# Editing a minibinder against a cupin domain protein

One lysine on a strand of the target faced both kinds of charge in the starting complex: a binder glutamate formed a salt bridge with it, while a binder arginine lay close by. The target was an (S)-ureidoglycine aminohydrolase cupin domain-containing protein from Gammaproteobacteria, and its partner was a 69-residue minibinder.

Target sequence: MSRLNTVVQHPADAPEEGYINPAILLAGNPLLQKWAPDCIADDKIKVGVMGGEPGTNRSIKDGVFEFCYLIEGGIELTEDGCEPKLYHAGDTFYMEPGYKGQWRTIETYKKVYVCVYGLDNPQ

Starting binder sequence: MDKEEVKKIVKEVFDENSERPGYEEYVLFSSKEFVSAVIRKTGNEELAKEALKEYKKLKKKIIELLKEV

Here is the predicted structure of the unmutated complex.
């Protein structure tokens, strides 16, 4: 069994659609698109592609690390108490366990993401 | 297949997905993720297959409701 996997940035199959939990929705009602991720190490690691239309939601990484490569679009991430940061297609960034902020989609985005779950938050 | 067992596992996996903070909470498990979760919890592929049928019905209703938010 190969341990090498390819992430296809522009999957040919149709994504599943979704919406953000109303409890964390701040603006808009963005349609989300999700391709089934690779689930690794007993679902402790997920690698996938998803996208979303303009809107804003609360973003909290409780015990979660998330690395992102932005394939398309534009987003603004604002950590609580910090100045916003803008990212566009081609940019990479990550959120550490314990991150609390906002995810604002300015232009319909698509991203590659890697999530690691079950981590401790810092004190 | 026991319908109550199917309902129970659908609810358990749905609740697990809904309680994950920071993982796009209402981008529900894909069919693949759902099946994987049932197999991981039960070791039972036939149960996963039957539970997926009920999960798809639930997911469709939830998505319809969320469009109206």
């Amino acid at each position: 069994m190969s341990r090498l996997n390819t992430v296809v940035q522009h999957p040919a199959d149709a994504p599943e659609e979704g919406y953000i939990n109303p409890a964390i929705l701040l603006a808009g009602n963005p349609l989300l698109q999700k391709w089934a991720p690779d689930c690794i190490a007993d679902d402790k690691i997920k690698v996938g592609v998803m996208g979303g239309e303009p809107g804003t939601n609360r973003s909290i990484k409780d015990g979660v690390f998330e690395f992102c490569y932005l394939i398309e679009g534009g987003i603004e991430l604002t950590e609580d108490g910090c100045e916003p940061k803008l990212y566009h297609a081609g940019d990479t960034f990550y959120m550490e366990p314990g991150y609390k902020g906002q995810w604002r989609t300015i232009e319909t985005y698509k991203k590659v993401y890697v999530c690691v779950y079950g981590l401790d938050n810092p004190q | 297949m026991d319908k109550e067992e199917v309902k129970k596992i659908v609810k358990e996996v749905f609740d697990e997905n809904s309680e994950r903070p920071g993982y796009e909470e209402y981008v529900l498990f894909s069919s693949k993720e759902f099946v994987s979760a049932v197999i991981r919890k039960t070791g039972n592929e036939e149960l996963a297959k039957e539970a997926l049928k009920e999960y798809k019905k639930l997911k469709k209703k939830i998505i319809e409701l969320l469009k109206e938010v």

All structures and binding outcomes here were computed, and none was measured. Each variant was made from the working design, meaning the best design up to that point, and was compared with it.

## K32Y

Binder Lys32, on helix 2, rested against target Ala36 and formed a salt bridge with target Asp38. With tyrosine in its place, the variant scored far below the starting design and was dropped. It could not be placed reliably on the target, so its contacts were unknown. Losing the charge pair was a plausible cause, as was the difficulty of fitting a rigid ring where a flexible chain had been.

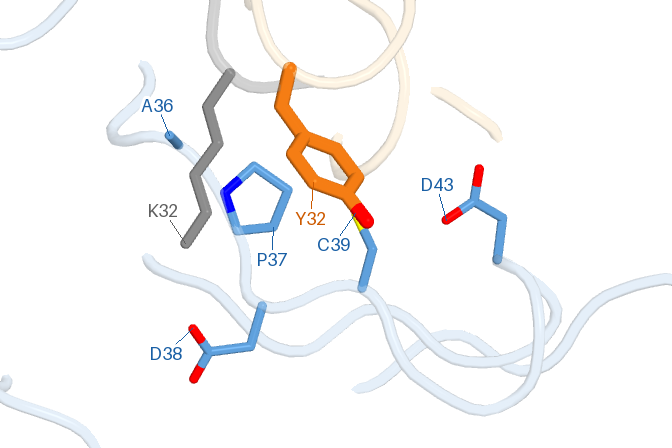
K32Y laid onto the earlier pose, with the old side chain in gray, the new one in orange, and target residues including Ala36, Pro37 and Asp38 in blue. These views use one predicted model apiece and draw its polar contacts as dashes; the discussion ignores those that don't recur across predictions.

## V27F

Val27, in the binder loop before helix 2, only grazed target Tyr19. Phenylalanine left predicted binding about the same, and valine stayed. The ring lay against target Asn21, but covering a polar amide with a hydrophobic group may have offered little net gain.

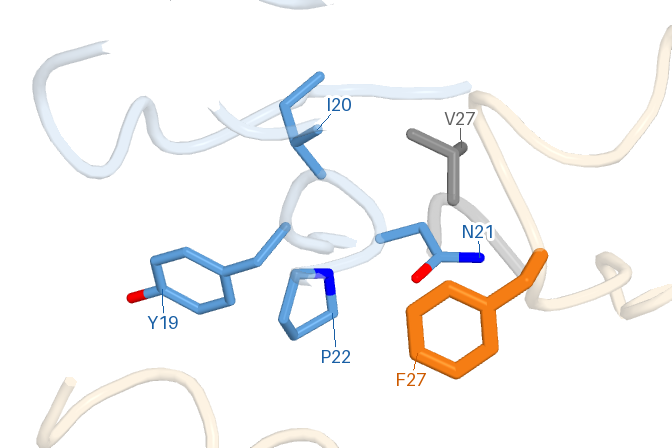
V27F near target Tyr19, Ile20, Asn21 and Pro22, with the old binder laid onto the new pose.

## E25G

The binder's loop residue Glu25 made marginal contact with target Asn21 and Ile24. Replacing it with glycine was predicted to strengthen binding, and this variant became the working design. Gly25 lay just within reach of target Ile20, Ile24, Leu32 and Asn57. Such faint contacts did not explain the gain, though removing an unpaired charge near hydrophobic residues, or letting the backbone bend more freely, could have helped.

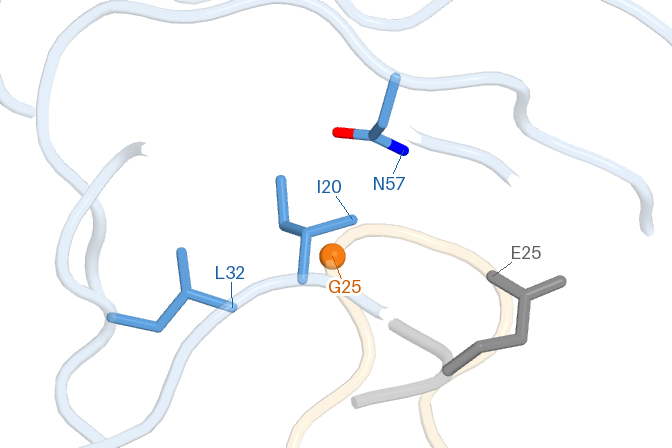
E25G near target Ile20, Leu32 and Asn57, with the old binder laid onto the new pose.

## Y23G

Binder Tyr23, in the same loop, had initially leaned on target Tyr117, but in the working design it only brushed target Ile60. The glycine variant scored above the working design, so Y23G was carried forward alongside E25G. Gly23 made light contact with target Lys61, Val64, Glu66, Cys115 and Tyr117. Shedding a bulky ring that was doing little may have allowed the loop to settle differently on this surface.

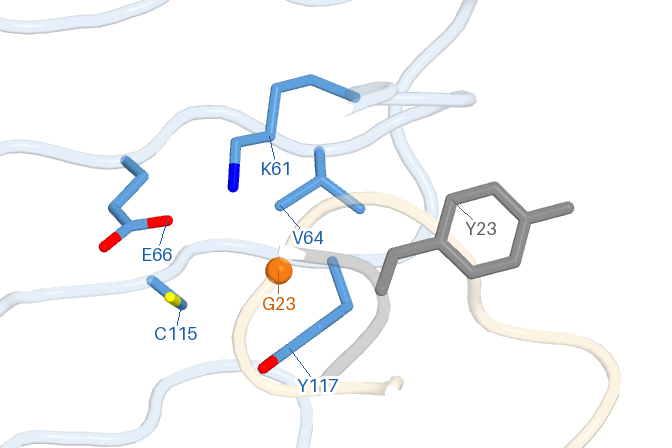
Y23G among target Lys61, Val64, Glu66, Cys115 and Tyr117, with the old binder laid onto the new pose.

## R20E

Arg20 of the binder loop lay against target Tyr117, with its positive charge near that of target Lys46. Reversing the charge with glutamate was predicted to weaken binding, and arginine was retained. Glu20 still contacted Tyr117 but formed no salt bridge with Lys46. Relief of the apparent repulsion was presumably outweighed by something else, perhaps the loss of arginine's reach or the cost of another acid on a largely acidic site.

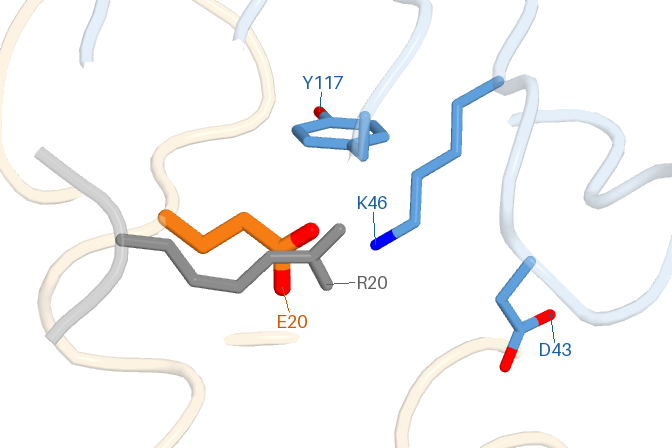
R20E with target Asp43, Lys46 and Tyr117.

## E33V

Binder Glu33, on helix 2, formed salt bridges with target Lys34 and Lys46 and also fitted against Pro37 and Lys46 of the target. Valine scored far below the working design and was discarded. No dependable binding arrangement emerged for it. A short, uncharged side chain could not pair with either lysine, which probably removed an anchor for the helix.

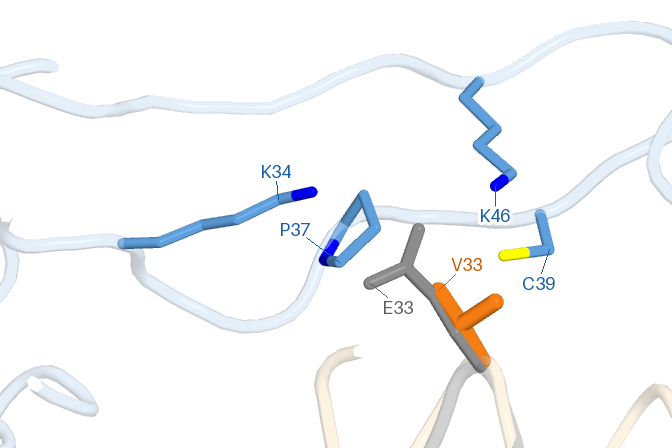
E33V with target Lys34, Pro37, Cys39 and Lys46.

## S30W

Ser30, the binder loop residue just before helix 2, sat against target Ala36. Tryptophan there was predicted to weaken binding greatly, so serine remained. The modelled complex was too uncertain to give contacts. The likeliest reading was steric: where the binder ran close to the target, a space suited to serine might not hold an indole ring.

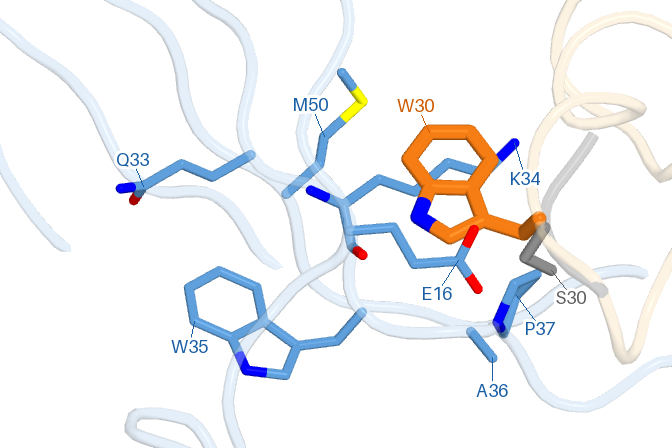
S30W laid onto the earlier pose, among target residues including Lys34, Trp35, Ala36 and Pro37.

## F29D

Binder Phe29, also in the loop, made only glancing contact with target Glu16, Lys34 and Lys46. Aspartate scored below the working design and was not kept. Asp29 remained at the fringe of the same residues and bridged to neither lysine. It may have paid the cost of partly shielding a charge from water without finding a partner, or the aromatic ring may have been supporting the loop's shape.

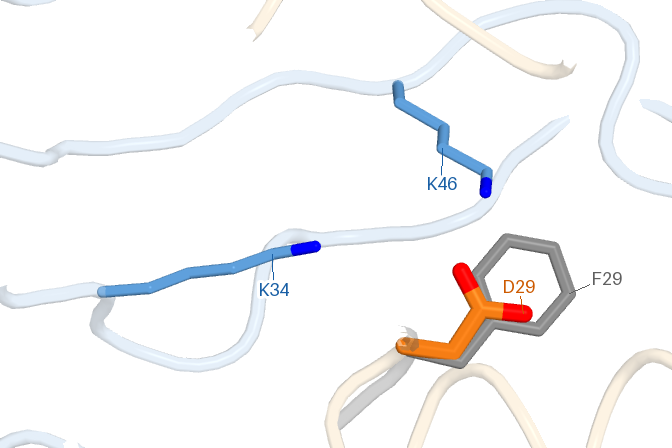
F29D with target Lys34 and Lys46.

## E68N

Near the end of binder helix 3, Glu68 scarcely reached target Asn29. The asparagine variant scored about level with the working design, which stayed as it was. Asn68 had the same faint contact, suggesting that the choice between acid and amide mattered little at this edge of the interface.

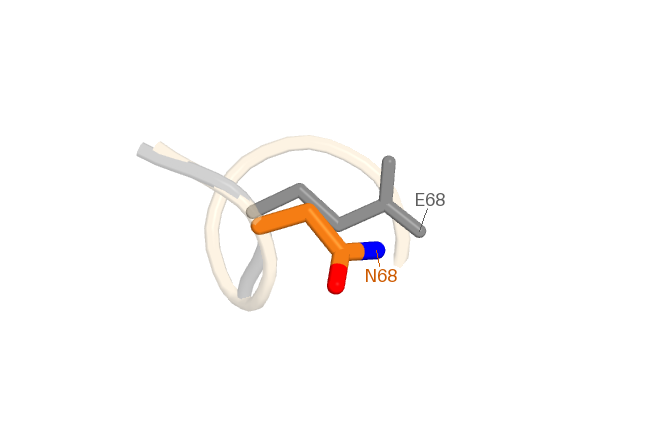
E68N on the binder, with no target residue near enough to be drawn.

## G22N

Gly22 in the binder loop shared a backbone-to-backbone hydrogen bond with target Ile60. Changing it to asparagine was predicted to weaken binding, and the edit was set aside. Asn22 lost that bond and kept only a slight contact with Ile60, although binder Glu24 gained a hydrogen bond to target Tyr117. Glycine probably permitted a close backbone approach that the added side chain disturbed.

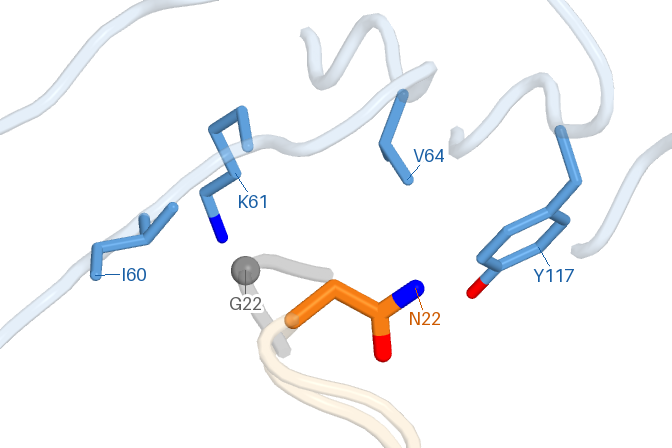
G22N with target Ile60, Lys61, Val64 and Tyr117.

## E33D

This edit kept the charge of binder Glu33 but shortened by one carbon the side chain that bridged target Lys34 and Lys46 and lay against target Pro37. The variant scored far below the working design, and glutamate stayed. As with valine, the prediction gave no trustworthy placement. Together the two results suggested that a negative charge was insufficient without the length to reach both lysines. Both replacements also generally suit a helix less well than glutamate.

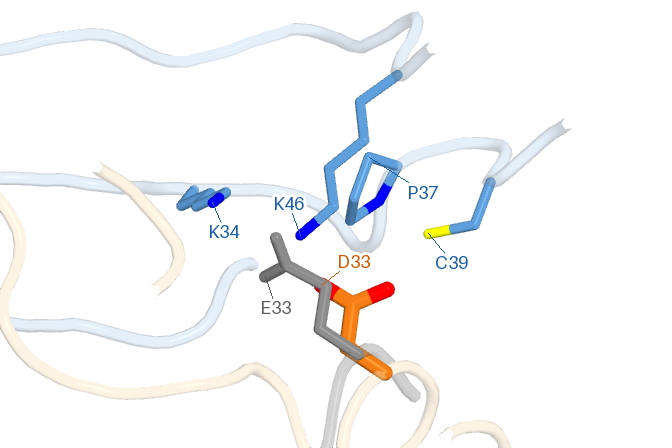
E33D with target Lys34, Pro37, Cys39 and Lys46.

## Y26L

The binder's loop residue Tyr26 rested on target Ile24. Leucine was predicted to weaken binding and was not adopted. Leu26 found no consistent contact with the target, and on helix 2, binder Arg40 lost its packing against target Asp42. The smaller, branched side chain apparently could not fill the ring's role despite being hydrophobic.

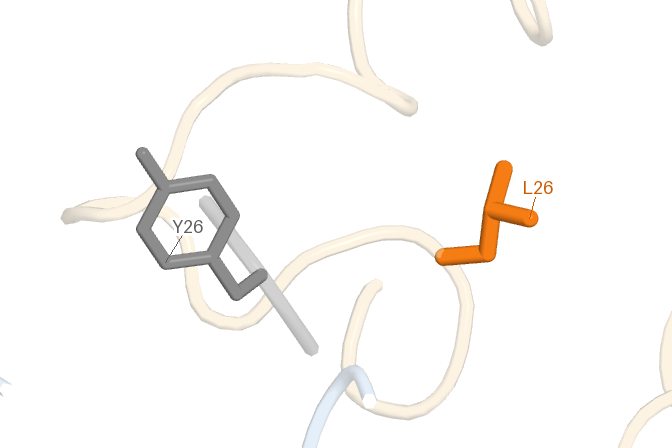
Y26L with the old binder laid onto the new pose and no target residue near enough to be drawn.

## K59R

Binder Lys59, on helix 3, formed a salt bridge with target Glu16. With arginine there, the variant scored below the working design, so lysine was kept. Arg59 preserved the bridge, pressed against Glu16 and added a hydrogen bond to the backbone of target Glu17. These extra contacts did not account for the decline.

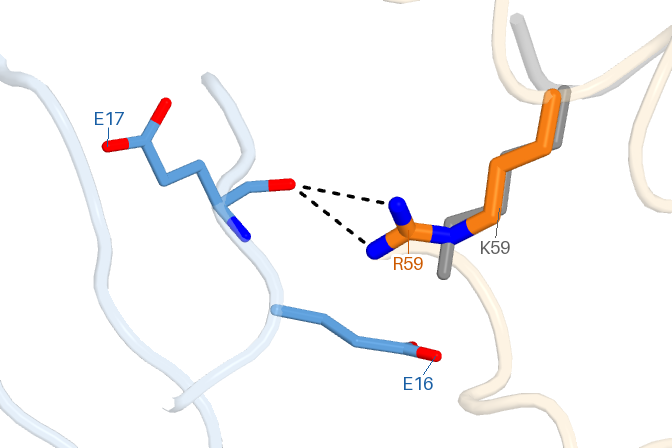
K59R with target Glu16 and Glu17.

## Y26F

This edit removed only the hydroxyl of binder Tyr26, the loop residue lying on target Ile24. Binding was predicted to weaken, and tyrosine again remained. Phe26 instead contacted target Glu17, Gly18, Leu32 and Lys34. Nearby, binder Gly25 gained a backbone-to-backbone hydrogen bond with target Asn21, and binder Val27 settled against that same residue. The new contacts offered no clear cause for the loss. Since leucine and phenylalanine both lack the hydroxyl, the polar tip of tyrosine may have favored a better arrangement of the loop.

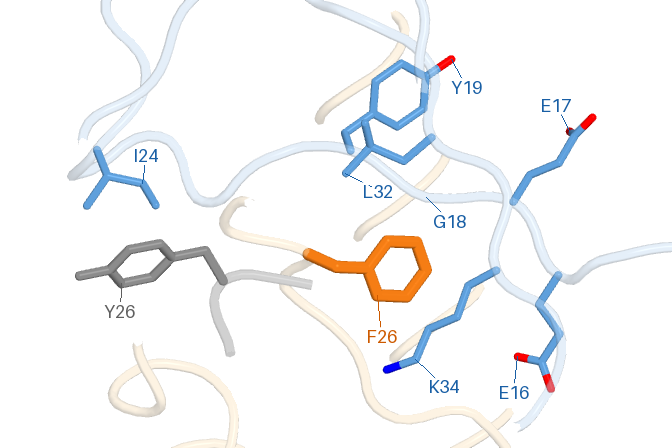
Y26F among target residues including Glu17, Gly18, Ile24, Leu32 and Lys34.

## F29Y

This edit added a hydroxyl to binder Phe29, whose ring skimmed target Glu16, Lys34 and Lys46. The variant scored far above the working design and replaced it. Tyr29 itself touched Lys34 and Lys46 only lightly, and the clearer changes came elsewhere in the loop. Binder Arg20 left target Tyr117 to lie against target Asp62 and form a salt bridge with it, while binder Pro21 gained contact with target Ala23.

The benefit therefore seemed indirect, perhaps arising from a repositioned loop. Taken with the aspartate result, it suggested that polarity at position 29 helped when carried on an uncharged aromatic ring.

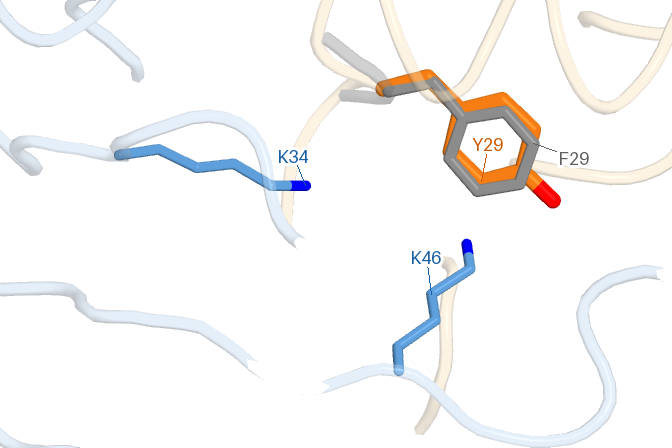
F29Y with target Lys34 and Lys46.

## E24I

Glu24 in the binder loop formed a salt bridge with target Lys46 and sat against target Tyr117. Isoleucine was predicted to weaken binding sharply and was rejected. The binder's position on the target became too uncertain to interpret. A hydrocarbon side chain could not replace the charge pair, so the result pointed to Glu24 as another important partner for Lys46.

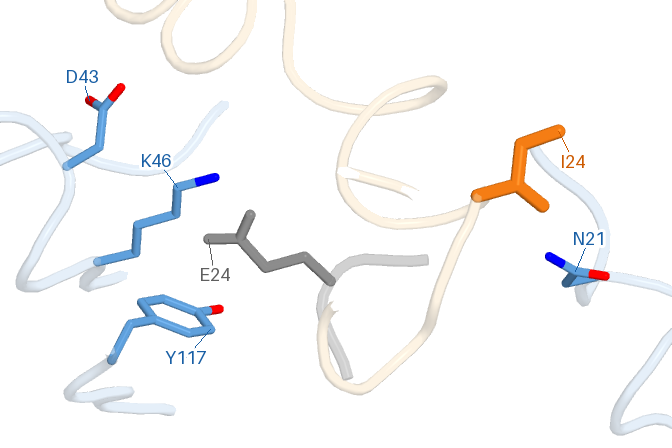
E24I laid onto the earlier pose, with target Asn21, Asp43, Lys46 and Tyr117.

## The design carrying Y23G+E25G+F29Y

The best design overall combined Y23G+E25G+F29Y, all in the loop before helix 2. It scored far above the starting design, and its interface was predicted with confidence.

Final binder sequence: MDKEEVKKIVKEVFDENSERPGGEGYVLYSSKEFVSAVIRKTGNEELAKEALKEYKKLKKKIIELLKEV

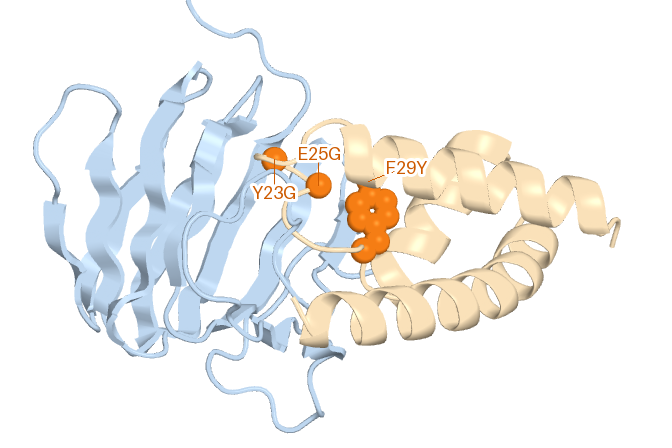
The whole final complex, with the target in pale blue, the binder in pale orange and the side chains changed by Y23G+E25G+F29Y as orange spheres.

## What this target wants from a binder

The predictions favored charged side chains of the proper reach. Binder Glu33 paired with target Lys34 and Lys46, binder Glu24 with target Lys46, and binder Lys32 with target Asp38. Every replacement tried at these positions caused a large predicted loss, even aspartate at 33. The binder also fared better with arginine than glutamate at 20, which finally paired with target Asp62, and with lysine than arginine at 59, opposite target Glu16.

In the binder loop, the predictions favored glycine at 22, 23 and 25, a small residue such as serine at 30, and tyrosine at both 26 and 29. In the final model, the backbones of Gly25 and Tyr26 hydrogen-bonded to target Asn21, and Tyr26 lay against target Leu32 and Met50.

Other modelled contacts were never tested by an edit. Binder Ser36 and Arg40 engaged target Asp43, while binder Ile63, Leu66 and Lys67 gathered around target Tyr19. The edits tried at binder positions 27 and 68 made little difference.

The predictions argued against removing or shortening the paired charges, adding bulk at 22 or 30, and giving up the tyrosine at 26. They also gave no support for adding an acid merely because a target lysine was nearby, or for judging an edit by how many new contacts it made.